# Binding a mixed hydrophobic and charged surface on ComR

The target, the HTH-type transcriptional repressor ComR from Vibrio, posed a problem of mixed chemistry. Its largely helical site set leucines and aromatic rings among acidic and basic side chains, so a binder had to cover nonpolar surface without stranding charges. The starting 64-residue minibinder approached it with two helices and an aromatic tail.

Target sequence: MRVAEFDREKVLCAAMNAFVDKGYNKTSMQDLKQATGLHPGSIYCAFGNKRGLLLAALEHYAQESRQKFENCFDAQPTIREGFRCYFELLLLSCEHQSDCLMQKALSDMHRQDNEMESHICQLLSDWQALITEKIISGQQCGEISSDQTAKMLSQYLVMSIFGLRSYSHLSSEPDVLRGLVDRVLSVLE

Starting binder: MSDLSKEERNERAKEIARRYARRRRELAENGEDTAETYRELAEQFRREMSEIDPWARYYFGFFF

A model of the two together, with the target as the first chain:
């Protein structure tokens, strides 16, 4: 087997752009050849098939997104300020109006490919676990009340993040969205 | 794409994220937070991130 001679990050990004722009089901291997610059044989060798390429792109994205989440906390003096940084940047992404990558992938797989849907759900669950870990840290150092479990608080934050993104399409008024973020984060008091 | 190492790219991304989160809060504190100013800020953020991160299109779009 030949060693892959391509920039993996660039290839996965190009593939994801094609999947998002055209839809996973409508993206052909020829579309992927055109987007990535790789012949289908190279794609099959490195990733197995179109499905394997999507999963690899989502896993790469999840890994990079995990780092960006952690960066919010590295830059702030407290756990609570880390969460505010994260939510401010989430609101900034909503105002750009790009589709949520993971929600789009989940929608494309819903009732189409149960195993792939399960993989995507696991990636989302892993993300929620990171939020839980930060809440635990905040509770241990006294920044966050222990009146509720970290798991319950993280579930609430995740639900709220989904809701904020959906709601931003209904209302783009900045003071409304800021007020909602303030309300959401007040549960960490 | 830049020639930055992965560590250098991450430090640049961290600084960019911090700066734009601060700018967003400052707009709100100064009463300058309109749909237009936030949209302009979001576009500047995406443009600056795209100089160092090929996935900038999806910044925080993964998990919102």
């Amino acid at each position: 087997m030949r060693v892959a001679e391509f920039d993996r990050e660039k290839v996965l990004c190009a593939a994801m752009n094609a999947f998002v722009d055209k839809g996973y089901n409508k993206t052909s291997m020829q579309d992927l050849k055109q987007a990535t610059g790789l012949h289908p044989g190279s794609i099959y060798c490195a990733f197995g098939n179109k499905r394997g390429l999507l999963l690899a792109a989502l896993e790469h994205y999840a890994q990079e997104s995990r780092q960006k989440f952690e960066n919010c906390f590295d830059a702030q003096p407290t756990i609570r300020e880390g969460f505010r940084c994260y939510f401010e940047l989430l609101l900034l992404s909503c105002e750009h109006q790009s589709d949520c990558l993971m929600q789009k992938a989940l929608s494309d797989m819903h009732r189409q490919d149960n195993e792939m849907e399960s993989h995507i759900c696991q990636l989302l669950s892993d993300w929620q676990a990171l939020i839980t870990e930060k809440i635990i840290s905040g509770q241990q150092c006294g920044e966050i009340s222990s009146d509720q479990t970290a798991k319950m608080l993280s579930q609430y934050l995740v639900m709220s993040i989904f809701g904020l993104r959906s709601y931003s399409h209904l209302s783009s008024e900045p003071d409304v969205l800021r007020g909602l973020v303030d309300r959401v984060l007040s549960v960490l008091e | 794409m830049s020639d930055l190492s992965k560590e250098e790219r991450n430090e640049r991304a961290k600084e960019i994220a911090r700066r734009y989160a601060r700018r967003r809060r400052e707009l709100a504190e100064n009463g300058e937070d309109t749909a237009e100013t936030y949209r302009e800020l979001a576009e500047q953020f995406r443009r600056e991130m795209s100089e160092i991160d090929p996935w900038a299109r999806y910044y925080f779009g993964f998990f919102f």

All structures and binding effects here were computed, and none of these binders was made or assayed. Each mutant was compared with the baseline, the best design up to that point. Substitutions always refer to the binder.

## The helix faces and the base of the tail

The first mutant, Y20Q, replaced a helix 1 tyrosine that only grazed target L92. Predicted affinity decreased, and the complex could not be modelled with confidence. The ring may have supported the binder's own fold, since its slight contact explained little.

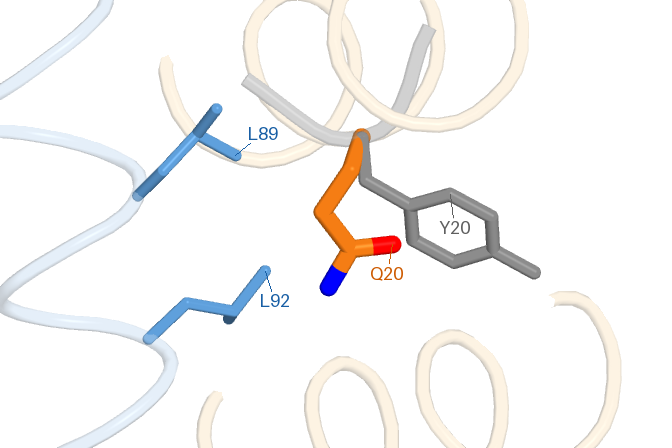
Y20Q laid onto the earlier pose near target L89 and L92, with the old side chain gray, the new one orange and target residues blue. The close-ups each come from a single predicted structure, whose polar contacts are dashed; the description keeps to bonds found in a majority of the models.

D53H changed a loop aspartate that paired with target K68 while lying near the like charge of E9. This mutant showed a decrease in predicted affinity. No reliable pose emerged, but the salt bridge plausibly mattered more than relief from repulsion.

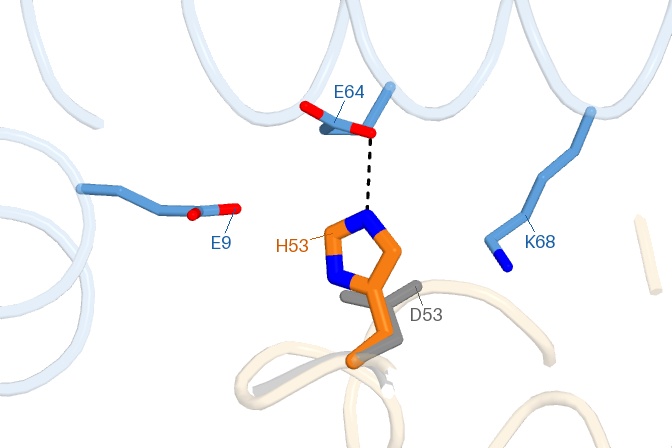
D53H with target E9, E64 and K68.

A42Y and Y59W came together. Binder A42, in helix 2, rested against target L92, E95 and H96, and Y59, in the tail, against K68. Predicted affinity fell. The binding mode was uncertain; either larger side chain could have crowded the interface.

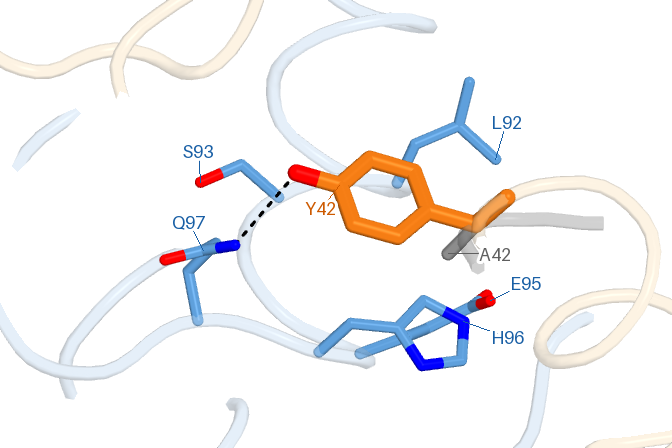
A42Y with target L92, S93, E95, H96 and Q97.

## The rim around target E88 and P174

A35R lengthened a helix 2 residue that brushed target S172 and P174. Predicted affinity increased, and this mutant became the baseline. The arginine made the same marginal contacts, while binder F62 gained packing on target W127. Attraction to an acidic neighborhood was possible, but the local contacts offered no clear explanation.

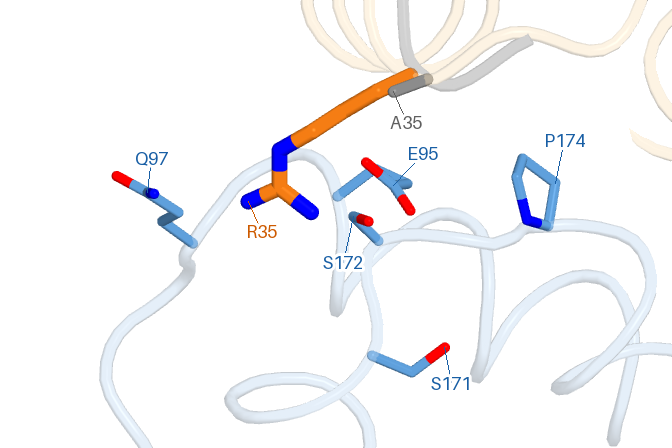
A35R with target E95, Q97, S171, S172 and P174.

R24Y replaced a helix 1 arginine that formed a salt bridge with target E88 and lay against L91 and L92. Predicted affinity rose, so the substitution was kept. The tyrosine packed against E88 and L92, and binder R25 took over the salt bridge. The neighbors seemed to divide the work, one covering surface and the other pairing charge.

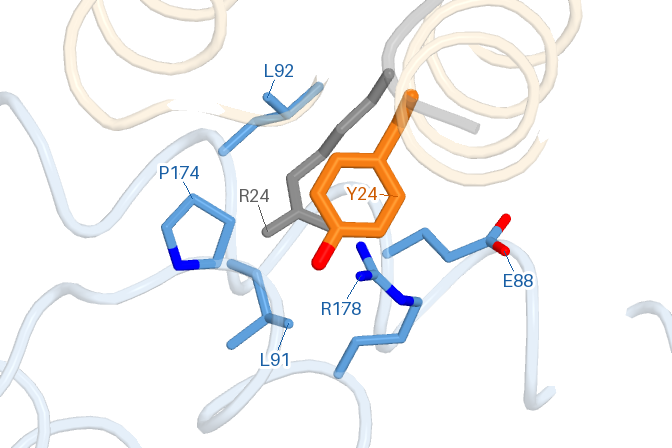
R24Y with target E88, L91, L92, P174 and R178.

## The aromatic tail and the polar flanks

Y58F and F64P both altered the tail. Binder Y58 lay among target M16, N17, V20, Y61 and L101 and hydrogen-bonded to N17; F64 touched W127. The pair increased predicted affinity and entered the baseline. F58 retained the packing without the N17 bond, and P64 reached target W127, I161 and F162. The hydroxyl appeared dispensable and proline may have restrained the tail, though neither effect was isolated.

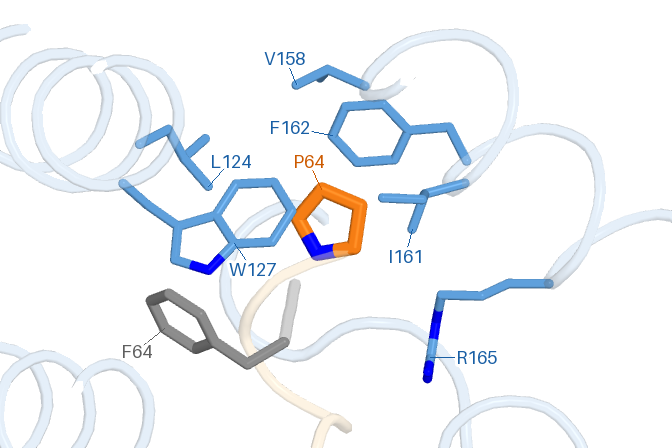
F64P with target L124, W127, V158, I161, F162 and R165, the old binder laid onto the new pose.

K14L and D33T affected a helix 1 lysine against target N71 and D74, and a loop aspartate that touched P174 and paired with R178. Together they lowered predicted affinity. L14 added contact with target A75, and T33 hydrogen-bonded to D175, but the R178 salt bridge disappeared. Removing charges that complemented the target was a likely cost.

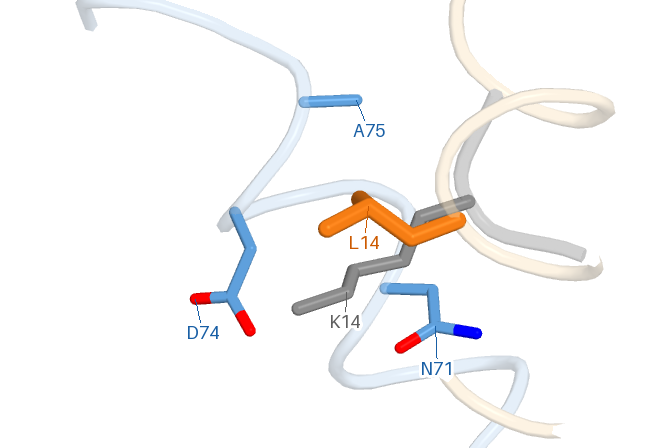
K14L with target N71, D74 and A75.

K6Q accompanied G61Q. Binder K6, in helix 1, formed a salt bridge with target E64, while the backbone of tail residue G61 hydrogen-bonded to target Y61 and L101. Predicted affinity decreased. Q61 kept those bonds and packed against L101, but Q6 hardly reached E64. Lost charge pairing or lost glycine flexibility could have been responsible.

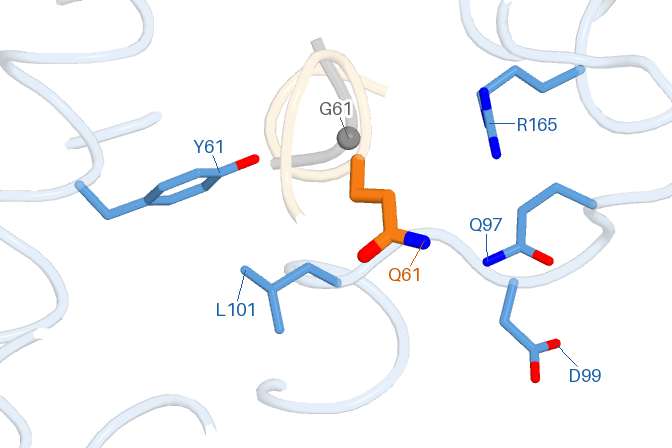
G61Q with target Y61, Q97, D99, L101 and R165.

G61E alone changed that same glycine, bonded to target Y61 and L101. The result was a decrease in predicted affinity. The new residue's backbone bonded to target S98 instead, and binder Y38 lost its hydrogen bonds to L91 and L92. Both replacements were consistent with the tail favoring a backbone shape accessible to glycine.

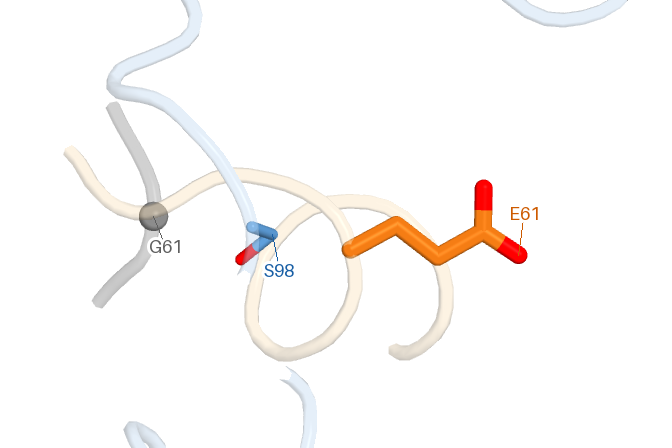
G61E with target S98, the old binder laid onto the new pose.

R46F and F62I changed a helix 2 arginine against target H96 and a tail phenylalanine against Y61 and M102. Predicted affinity dropped. F46 touched target S93 and H96, I62 touched L101 and M102, and binder R35 lost a salt bridge to E173. The cost could not be assigned to either substitution.

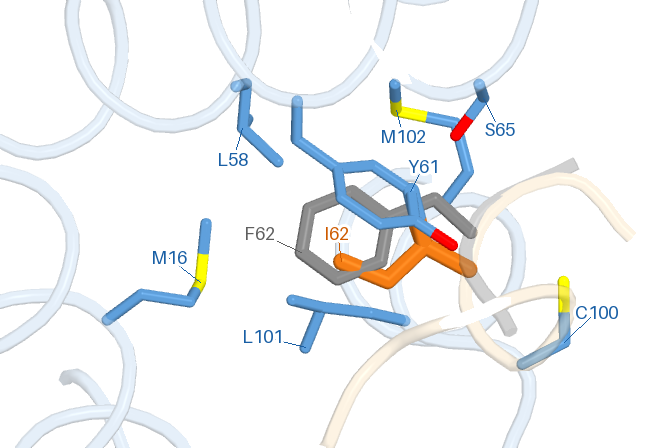
F62I with target M16, L58, Y61, S65, C100, L101 and M102.

## The helices over target L89 and L92

A17Q was paired with Y38L. Binder A17, in helix 1, scarcely touched target C85 and L89; Y38, in helix 2, packed against L91, L92 and P174 and bonded to both leucines' backbones. Predicted affinity increased, and both were carried forward. L38 kept only the P174 contact, whereas Q17 hydrogen-bonded to target N71 and the K68 backbone and lay against L89. Glutamine's reach and polar tip plausibly suited this boundary, although the gain belonged to the pair.

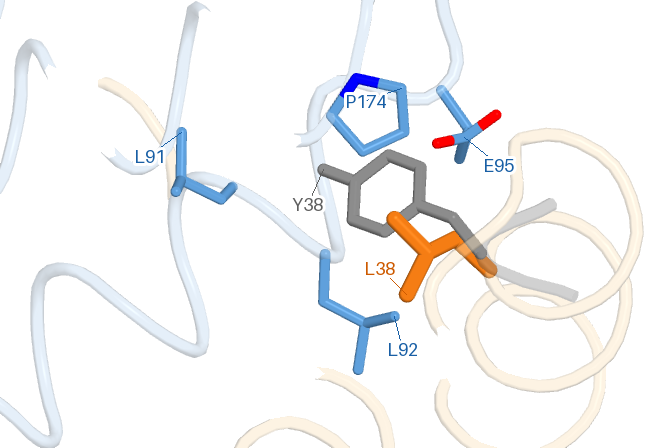
Y38L with target L91, L92, E95 and P174.

## The end of the tail and its helical surroundings

F63L replaced a ring that lay against target S65 and W127. Predicted affinity was essentially unchanged, and the baseline stood. Leucine kept both contacts and added a backbone hydrogen bond to target Y61, suggesting that an aliphatic group sufficed in this pose.

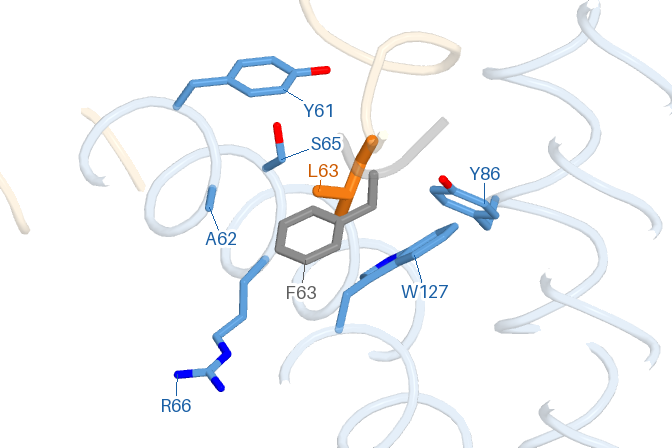
F63L with target Y61, A62, S65, R66, Y86 and W127.

P64N changed the terminal proline, which in the current model touched target A62. Predicted affinity held about level, and proline stayed. Asparagine found no lasting contact, so the terminus probably contributed little at this stage.

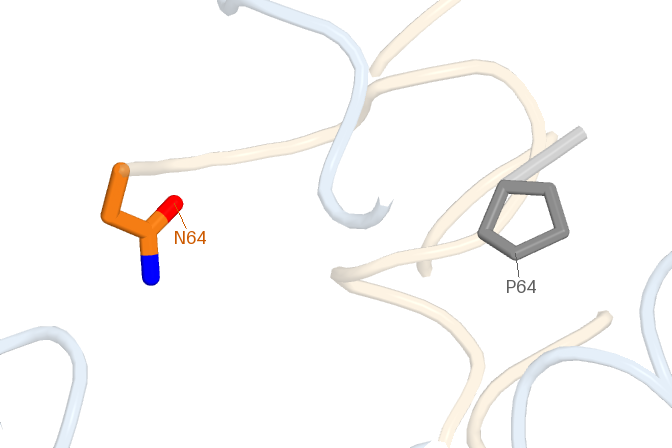
P64N, the old binder laid onto the new pose, with no target residue near enough to draw.

T37S was combined with F62I. Binder T37, in helix 2, had no persistent target contact, and F62 now lay against target C100 and M102. An increase in predicted affinity made this the baseline. S37 remained out of contact, but I62 settled against target K68, Y86 and L89, and binder R57 gained a salt bridge with D21. The tail had apparently repacked. Since F62I had also appeared in a rejected mutant, its value probably depended on the surrounding sequence.

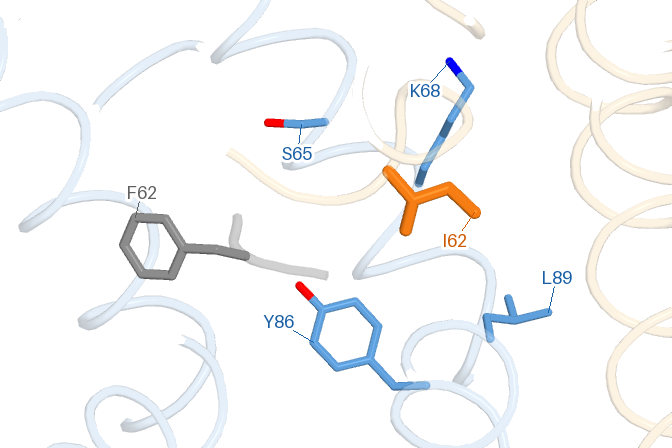
F62I with target S65, K68, Y86 and L89, the old binder laid onto the new pose.

Y59H replaced a tyrosine now resting against target D99, C100 and R165. Predicted affinity barely moved, and tyrosine was retained. Histidine hydrogen-bonded to target S93, R165 and the D99 backbone. These bonds may only have repaid the cost of removing water from polar groups.

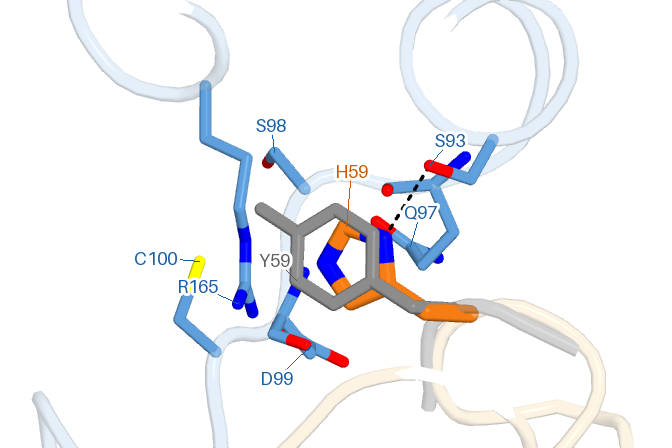
Y59H with target S93, Q97, S98, D99, C100 and R165.

R25I came with F63L. Binder R25, in helix 1, paired with target E81 and E88, and F63 now packed against Y86, L89, L90 and S93. Predicted affinity decreased sharply. I25 touched E88 without either salt bridge, and L63 shifted to Y86 and W127. The earlier tolerance of F63L pointed toward the lost arginine, but the ring's new surroundings could also have made it harder to replace.

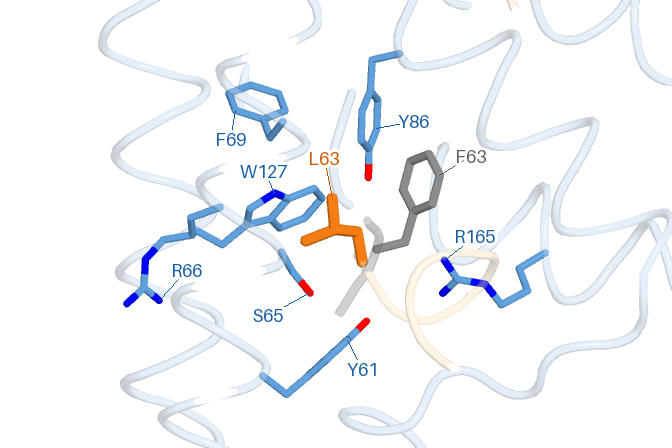
F63L with target Y61, S65, R66, F69, Y86, W127 and R165.

D33S and I62L changed the aspartate paired with target R178 and the isoleucine against K68, Y86 and L89. Predicted affinity declined. S33 only skimmed target P174, L62 made faint contact with C100 and I161, and binder R57 lost its bridge to D21. Both lost charge pairing and a displaced tail were plausible causes.

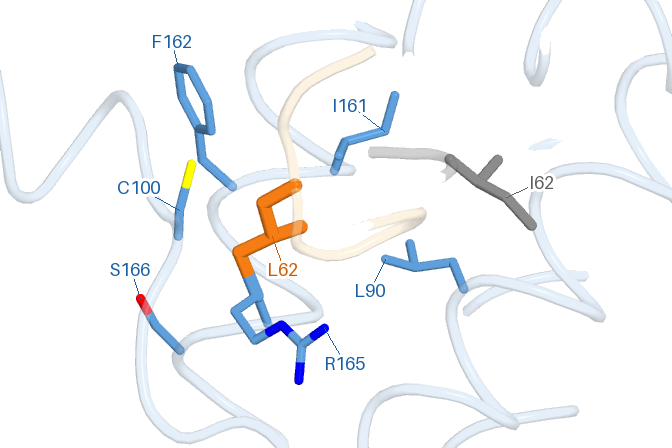
I62L with target L90, C100, I161, F162, R165 and S166, the old binder laid onto the new pose.

## The whole interface

The best design carried A17Q, R24Y, A35R, T37S, Y38L, Y58F, F62I and F64P. Its predicted affinity was far higher than the starting binder's, and its interface was modelled with confidence.

Final binder: MSDLSKEERNERAKEIQRRYARRYRELAENGEDTRESLRELAEQFRREMSEIDPWARFYFGIFP

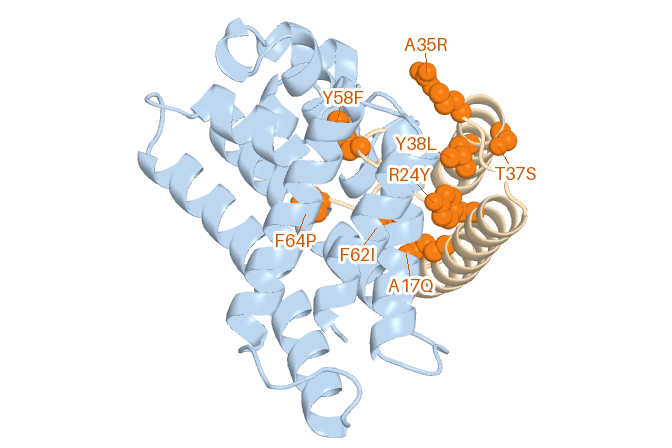
The final complex, with the target pale blue, the binder pale orange and the substituted side chains as orange spheres.

The predictions favored a nonpolar center. Binder W55 and F58 covered the patch around target M16 and Y61, I62 and F63 met Y86 and L89, and Y24, L41, A42 and F45 covered L89 and L92. At the boundary, Q17 offered an amide to target N71.

Around that center, they favored complementary charges: binder K6 for target E64, K14 for D74, R25 for E81 and E88, D33 for R178, D53 for K68 and R57 for D21, with arginine also preferred at binder position 35. Positions 59 and 64 tolerated some polar replacements.

They argued against replacing binder Y20 or G61, adding bulk at 42 and 59 together, and removing a salt bridge that no neighbor could take over, although much of that evidence came from paired substitutions.